# Nanobody Design Against Golgi SNAP Receptor Complex Member 1

The target is Golgi SNAP receptor complex member 1 from Neoptera.

Target sequence: MTDVVDLRKQARHLENEIDAKLVAFSKLGINTSARHVNADEIPLLDEEQVFENMASEIETLLSKLLFINERMSELQPNGAAMLHTMQRHKEILKDYKLEFNKIRNNFIARKDREDLLGSVRKEIE

Starting nanobody, numbered sequentially: QVQLVETGGGLVQPGGSLRLSCTASGFSFRFRLLTWYRQAPGKQRELVAVIVSSNGNTNYTDSVRGRFTISRDNTKNMVYLQMNSLKPEDTAVYYCNVFGSDSWGQGTQVTVSS

Backbone model:
């Protein structure tokens, strides 16, 4: 039998894991931007593939946290303190999704600029 | 602006099956959490299922686990919900969504009654 105490414990564990992976994910974006400065080192086989793998991992964790929060809501206790706790978990998940989206959107925007530059080169002929 | 269209609802007897479909325009499902929610009369909208578009991992609420299957086709920009062994308690308007989006479609009505 899973109760609210167990679910909160699982939520905190997932939140800590997501936080650590978002830090790593944001560092990938920064390192990618600085890569041309150190051209004699090839850090990754496929920058886009590493990005996609990290994004997929974070999305899986966000999915798990979403369901833990839903289960906690279904077991809603009588009391203002527990309602406040539930609101906090929902806000944390929302904040992680926003941060994930920011990092993803920055990568996509850079990719679009690279595609535009490729199109300009092609038209020089 | 995400625009979502749900189809496939209908009237079905207990024990029956339905397959819901959802498509989006102006927006790729890549790197998204694709979800189904439902809202029964007089109740709040509740999460039913999720799929991670990039790797296909799924999760379900306990009330539908083993009976419902979420799937997606990224090339067609579609998400699906196969609903088997339907019960009267499954009667609701079903909505697809992308997690974190405020944009909702009109939904599709599923009615399970004898």
């Amino acid at each position: 039998m899973t109760d609210v105490v167990d679910l909160r414990k699982q939520a905190r564990h997932l939140e800590n894991e997501i936080d650590a992976k978002l830090v790593a994910f944001s560092k990938l974006g920064i390192n990618t931007s600085a890569r041309h400065v150190n051209a004699d080192e090839i850090p990754l086989l496929d920058e886009e593939q590493v990005f996609e793998n990290m994004a997929s991992e974070i999305e899986t964790l966000l999915s798990k946290l979403l369901f833990i929060n839903e289960r906690m809501s279904e077991l809603q206790p009588n009391g203002a303190a527990m309602l406040h706790t539930m609101q906090r978990h929902k806000e944390i998940l929302k904040d992680y999704k926003l941060e994930f989206n920011k990092i993803r959107n920055n990568f996509i925007a850079r990719k679009d600029r690279e595609d535009l530059l490729g199109s300009v080169r092609k038209e020089i002929e | 602006q995400v625009q979502l269209v749900e189809t496939g609802g209908g009237l079905v007897q207990p024990g029956g099956s339905l397959r819901l479909s959802c498509t989006a325009s102006g927006f790729s499902f890549r790197f998204r959490l694709l979800t189904w929610y439902r809202q029964a009369p007089g109740k709040q909208r509740e999460l039913v299922a999720v799929i991670v578009s990039s790797n296909g991992n799924t999760n379900y609420t306990d009330s539908v686990r083993g009976r419902f299957t979420i799937s997606r086709d990224n090339t067609k920009n579609m998400v699906y919900l196969q609903m088997n062994s339907l019960k009267p308690e499954d009667t609701a308007v079903y909505y697809c969504n992308v997690f974190g989006s405020d944009s909702w479609g009109q939904g599709t009505q599923v009615t399970v009654s004898s």

All structures and binding effects described here are computational predictions rather than measurements.

## 1. Arg30Ser/Arg32Asn/Phe99Tyr

In the binder's CDR1, Arg30 forms a salt bridge with target Glu52, while Arg32 hydrogen-bonds through its backbone to Glu59 and lies near Arg104. Phe99 in CDR3 rests against target Leu66, Leu93 and Lys97.

The predicted effect of these edits on binding is favorable, and this variant becomes the baseline. Ser30 loses the salt bridge, Asn32 keeps the backbone bond, and Tyr99 adds a hydrogen bond to the target's Lys94 backbone. Binder Phe31 gains a backbone bond to target Lys97. The added bonds and relief of repulsion from Arg104 may both contribute.

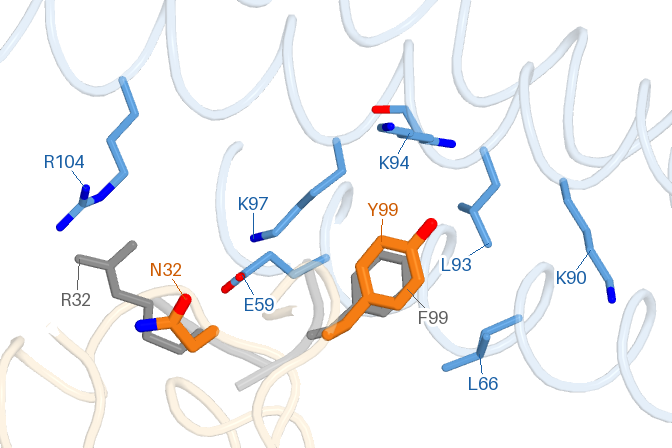
Phe99Tyr and Arg32Asn near target Glu59, Lys94 and Arg104, with old side chains gray, new ones orange and target residues blue. Here and below, any dashes link polar atoms that lie close in one sampled model; the text goes by what most predictions agree on, which may be fewer bonds.

## 2. Ser30Pro/Asn55Leu

Ser30 has no consistent target contact, whereas Asn55 in CDR2 hydrogen-bonds to target Ser56 and Thr60.

After these edits, the binder is expected to bind much more loosely. Leu55 merely leans on Ser56, and binder residues 31 and 32 lose their backbone bonds, although Tyr99 gains one. Leucine cannot hydrogen-bond to the target's hydroxyls, and proline may distort CDR1.

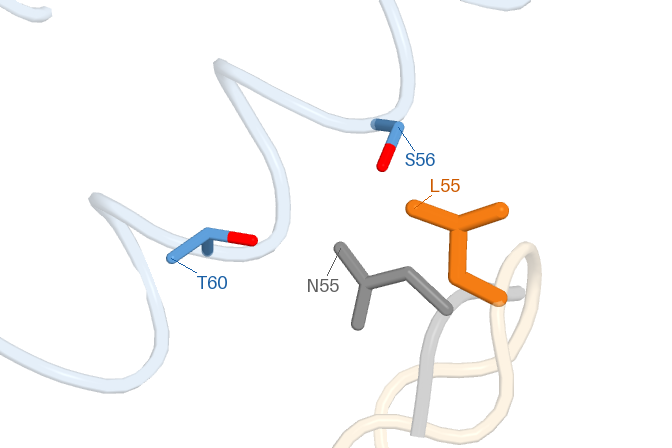
Asn55Leu beside target Ser56 and Thr60.

## 3. Asn32Val/Tyr99Trp

Asn32 bonds through its backbone to target Glu59. Tyr99 lies against target Leu66, Leu93 and Lys97 and bonds to the Lys94 backbone.

As far as predicted binding goes, the pair is detrimental. Val32 retains its bond, and Trp99 keeps the packing but loses the Lys94 bond, plausibly because it lacks tyrosine's hydroxyl.

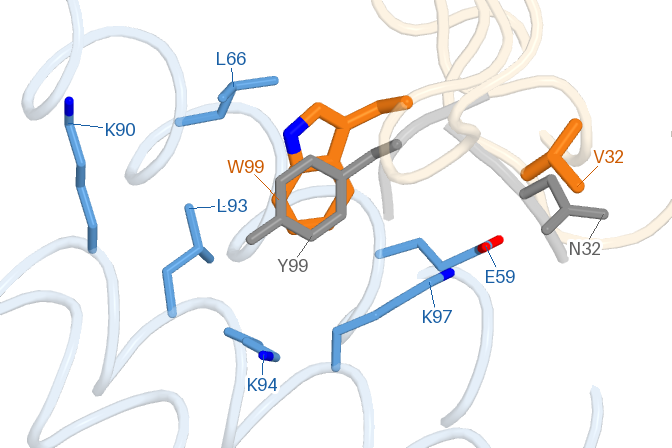
Tyr99Trp and Asn32Val with target Glu59, Leu93 and Lys94.

## 4. Val50Trp/Val52Arg

In CDR2, Val50 touches target Ser63 and Phe67, and Val52 touches target Glu59.

The computed effect on binding is strongly detrimental. No reliable binding arrangement emerges, so new contacts cannot be assigned. Both replacements are far larger than valine and may not fit against the helix.

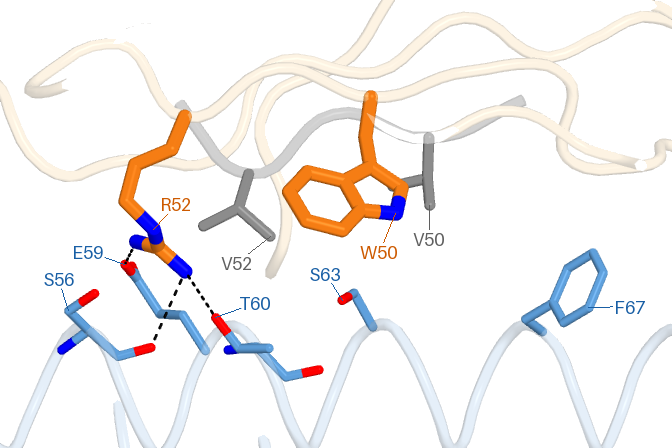
Val52Arg and Val50Trp near target Glu59, Ser63 and Phe67.

## 5. Phe31Tyr/Leu33Asn/Ser54Asn

Phe31 contacts target Arg104 and bonds through its backbone to Lys97. Leu33 sits against target Glu59, Leu62 and Ser63, and Ser54 hydrogen-bonds to target Ser56.

With these edits, the binder is predicted to bind far more loosely, and its placement becomes uncertain. Adding polarity at two hydrophobic CDR1 positions is one possible cause.

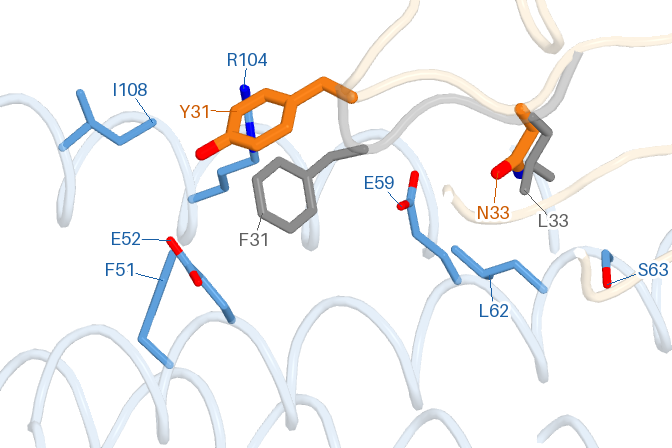
Phe31Tyr and Leu33Asn, laid onto the baseline pose, near target Glu59, Leu62 and Arg104.

## 6. Phe31Tyr/Tyr99Arg

The rings of Phe31 and Tyr99 flank target Lys97, with Phe31 reaching Arg104 and Tyr99 covering Leu66 and Leu93.

For modelled binding, this combination is highly detrimental, leaving no dependable complex. Arginine would bring positive charge to a site made of leucines and lysines, though the tyrosine edit may also matter.

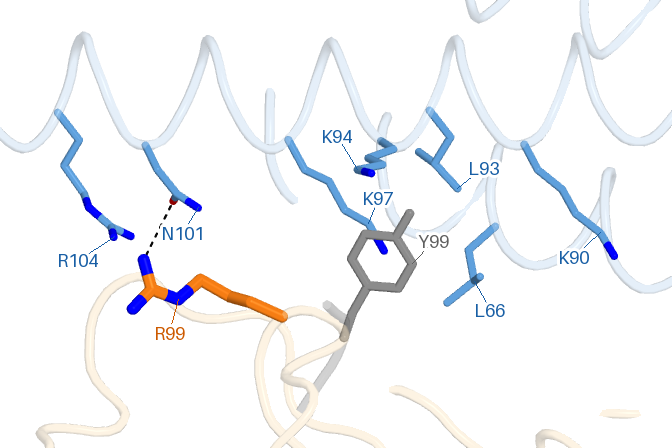
Tyr99Arg among target Leu66, Leu93, Lys94 and Lys97.

## 7. Ser30Tyr/Asn55Gln

Ser30 makes no lasting contact, and Asn55 bridges the hydroxyls of target Ser56 and Thr60.

The predicted effect is strongly unfavorable. Tyr30 only grazes target Arg104, and Gln55 touches Ser56 without either hydrogen bond. Binder Phe31 loses its hold on Lys97 and Arg104, and Tyr99 its Lys94 bond. Glutamine keeps the amide, so its extra length may spoil the geometry.

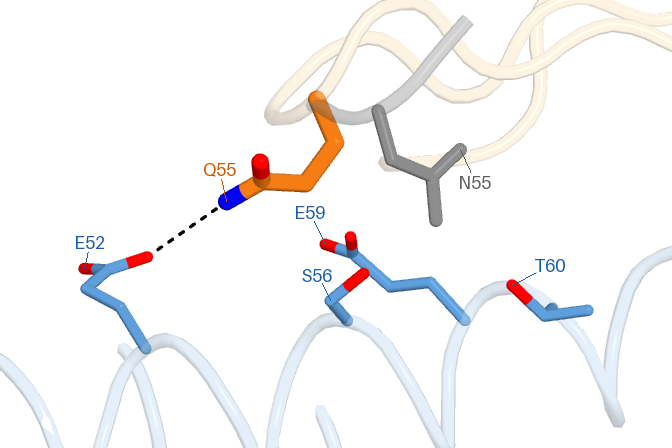
Asn55Gln beside target Ser56 and Thr60.

## 8. Phe31Leu/Tyr99Lys

Phe31 packs against target Arg104, and Tyr99 against target Leu66, Leu93 and Lys97.

After both substitutions, binding is expected to be much weaker. The complex cannot be modelled reliably. Both rings are gone, and lysine, like arginine, could be repelled by target Lys94 and Lys97.

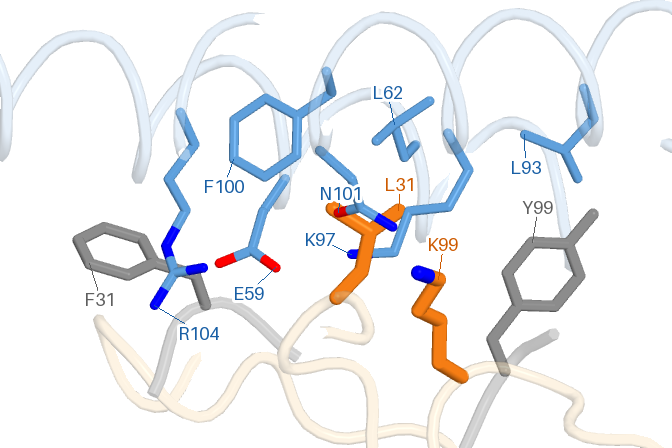
Phe31Leu and Tyr99Lys, superimposed on the baseline pose, near target Leu93, Lys97 and Arg104.

## 9. Phe31Met/Val50Ile/Asn55Asp

Phe31 engages target Lys97 and Arg104, Val50 meets target Ser63 and Phe67, and Asn55 bonds to target Ser56 and Thr60.

In terms of predicted binding, the trio is detrimental. Met31 still contacts Arg104 and shifts its backbone bond there from Lys97. Ile50 additionally reaches target Leu66, while Asp55 bonds only to Thr60. The lost ring and Ser56 bond may outweigh the extra packing.

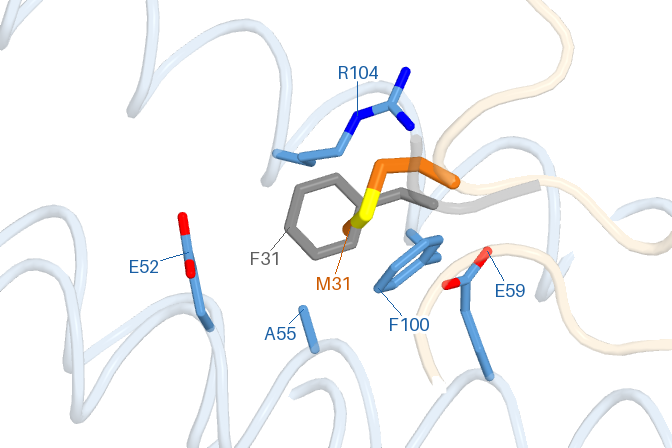
Phe31Met near target Ala55, Phe100 and Arg104.

## 10. Phe31His/Asn32Phe/Tyr99Arg

Phe31 and Asn32 make backbone bonds to target Lys97 and Glu59, respectively, and Tyr99 covers target Leu66 and Leu93.

The modelled effect on binding is severely detrimental, with no trustworthy placement. This again fits a site that disfavors positive charge at binder position 99, but the CDR1 edits could be equally responsible.

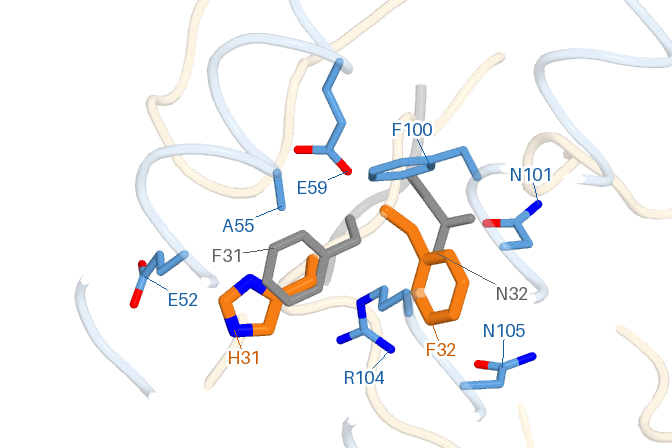
Phe31His and Asn32Phe near target Glu59, Phe100 and Arg104.

## 11. Leu33Ile/Asn57Asp

Leu33 contacts target Glu59, Leu62 and Ser63, and Asn57 in CDR2 hydrogen-bonds to target Thr60.

After these edits, the binder is predicted to bind tighter, and both carry forward into the baseline. Ile33 keeps Leu62 and Ser63 but leaves Glu59. Asp57 both bonds to and packs against Thr60. A carboxylate may accept the threonine's hydrogen bond more strongly, although neither edit is tested alone.

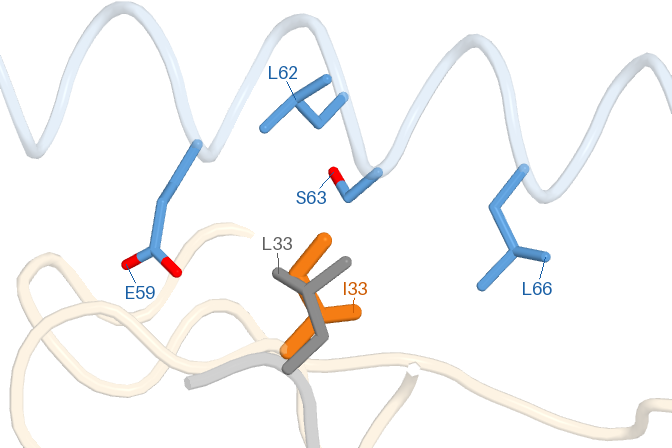
Leu33Ile beside target Glu59, Leu62 and Ser63.

## 12. Asn55Ser/Asp57Asn/Tyr99Phe

Asn55 bonds to target Ser56 and Thr60, and Asp57 also holds Thr60. Tyr99 packs against target Leu66, Leu93 and Lys97, though its Lys94 bond is absent from this baseline's model.

Where computed binding is concerned, the set is detrimental. Ser55 scarcely reaches its partners, Asn57 keeps only the hydrogen bond, and Phe99 packs as before. Binder Asn32 and Ser54 also lose their bonds. A loosened CDR2 grip is a plausible explanation.

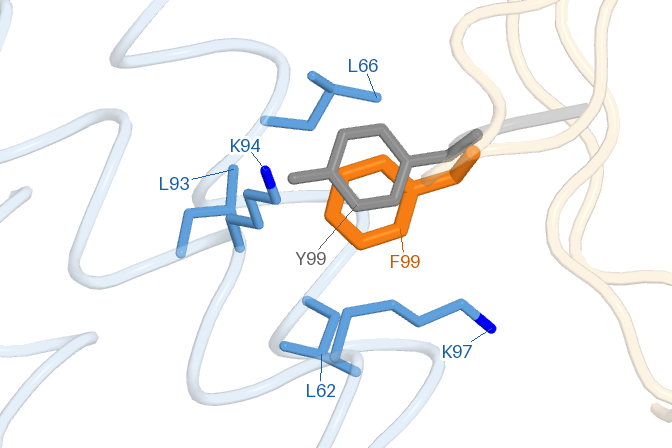
Tyr99Phe with target Leu66, Leu93 and Lys97.

## 13. Phe31Tyr/Ile33Arg

Phe31 now nestles among target Glu52, Ala55, Glu59 and Arg104, and Ile33 touches target Leu62 and Ser63.

The predicted effect is very unfavorable, and no credible complex forms in the model. Arginine may be too long and polar beside Leu62. Every variant containing Tyr31 has fared this way, always alongside other edits.

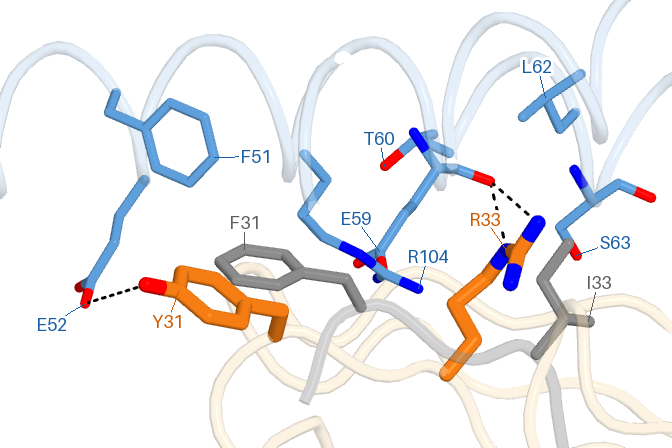
Phe31Tyr and Ile33Arg near target Glu59, Leu62 and Arg104.

## 14. Asn32Glu/Asn59Leu

Asn32 bonds through its backbone to target Glu59, while the binder's Asn59, in CDR2, rests on target Phe67.

Following these edits, tighter binding is expected, and the variant becomes the baseline. Glu32 keeps the backbone bond without forming a salt bridge. Leu59 contacts target Lys64 and Phe67. In the binder's framework, Tyr37 gains packing and a hydrogen bond with target Glu70, and Thr61 reaches Phe67. Leucine probably suits that aromatic surface better than an amide does.

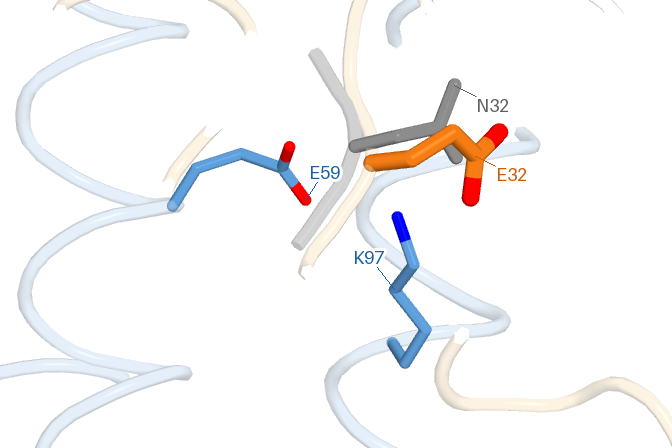
Asn32Glu near target Glu59 and Lys97.

## 15. Val52Phe/Asp57Gly/Leu59Ile

Val52 touches target Glu59, Asp57 holds target Thr60, and Leu59 lies across target Lys64 and Phe67.

For predicted binding, these edits are strongly detrimental, and the binder has no well-defined position. Phenylalanine may crowd the helix, as suspected for arginine at position 52, while glycine removes the side chain that held Thr60.

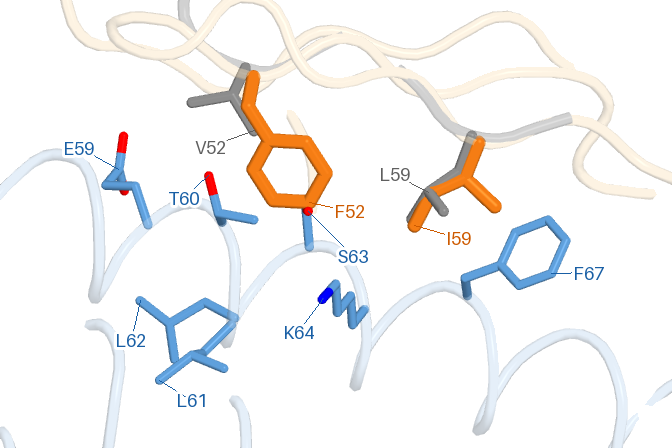
Leu59Ile and Val52Phe, laid onto the baseline pose, near target Glu59, Lys64 and Phe67.

## 16. Phe31Trp/Ile33Gln/Val52Ala

Phe31 contacts target Ala55, Phe100 and Arg104 and bonds through its backbone to Lys97. Ile33 meets target Leu62 and Ser63, and Val52 meets target Glu59.

The computed effect on binding is markedly detrimental. The binder shifts: Trp31 engages target Arg104 and Ile108, Gln33 bonds to Ser63, Lys97 and the Glu59 backbone, and Ala52 still touches Glu59. Binder Ser54 and Asn55 lose their bonds to Ser56 and Thr60. The new polar contacts apparently cannot repay the displaced CDR2 and lost Leu62 packing.

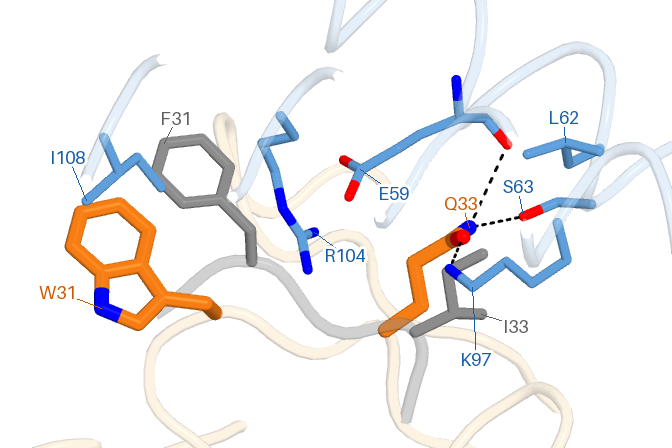
Phe31Trp and Ile33Gln, with the baseline binder laid onto the new pose, near target Ser63, Lys97 and Arg104.

## What the predictions favor

Variant 14 is best overall, with a confidently modelled interface and far better predicted binding than the start. It carries Arg30Ser/Arg32Glu/Leu33Ile/Asn57Asp/Asn59Leu/Phe99Tyr, and in its model Ser30 hydrogen-bonds to target Arg104.

Final sequence: QVQLVETGGGLVQPGGSLRLSCTASGFSFSFEILTWYRQAPGKQRELVAVIVSSNGDTLYTDSVRGRFTISRDNTKNMVYLQMNSLKPEDTAVYYCNVYGSDSWGQGTQVTVSS

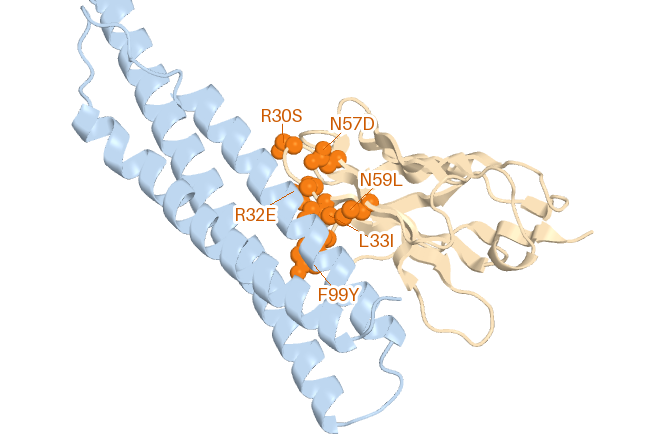
The final complex, with the target pale blue, the binder pale orange and side chains that differ from the start as orange spheres.

Because edits always come in groups, individual preferences remain inferences. On this helical surface, the predictions favor hydrophobic packing by binder Phe31 against target Ala55, Phe100 and Arg104, Ile33 against Leu62, Leu59 against Phe67, and Tyr99 against Leu66, Leu93 and Lys97. Target Ser56 and Thr60 suit short hydrogen-bonding side chains, supplied by binder Ser54, Asn55 and Asp57. Binder position 32 holds target Glu59 through its backbone and accommodates glutamate.

The predictions disfavor replacing binder Phe31 or Asn55, placing large residues at 50 or 52, polar residues at 33, or positive charge at 32 or 99.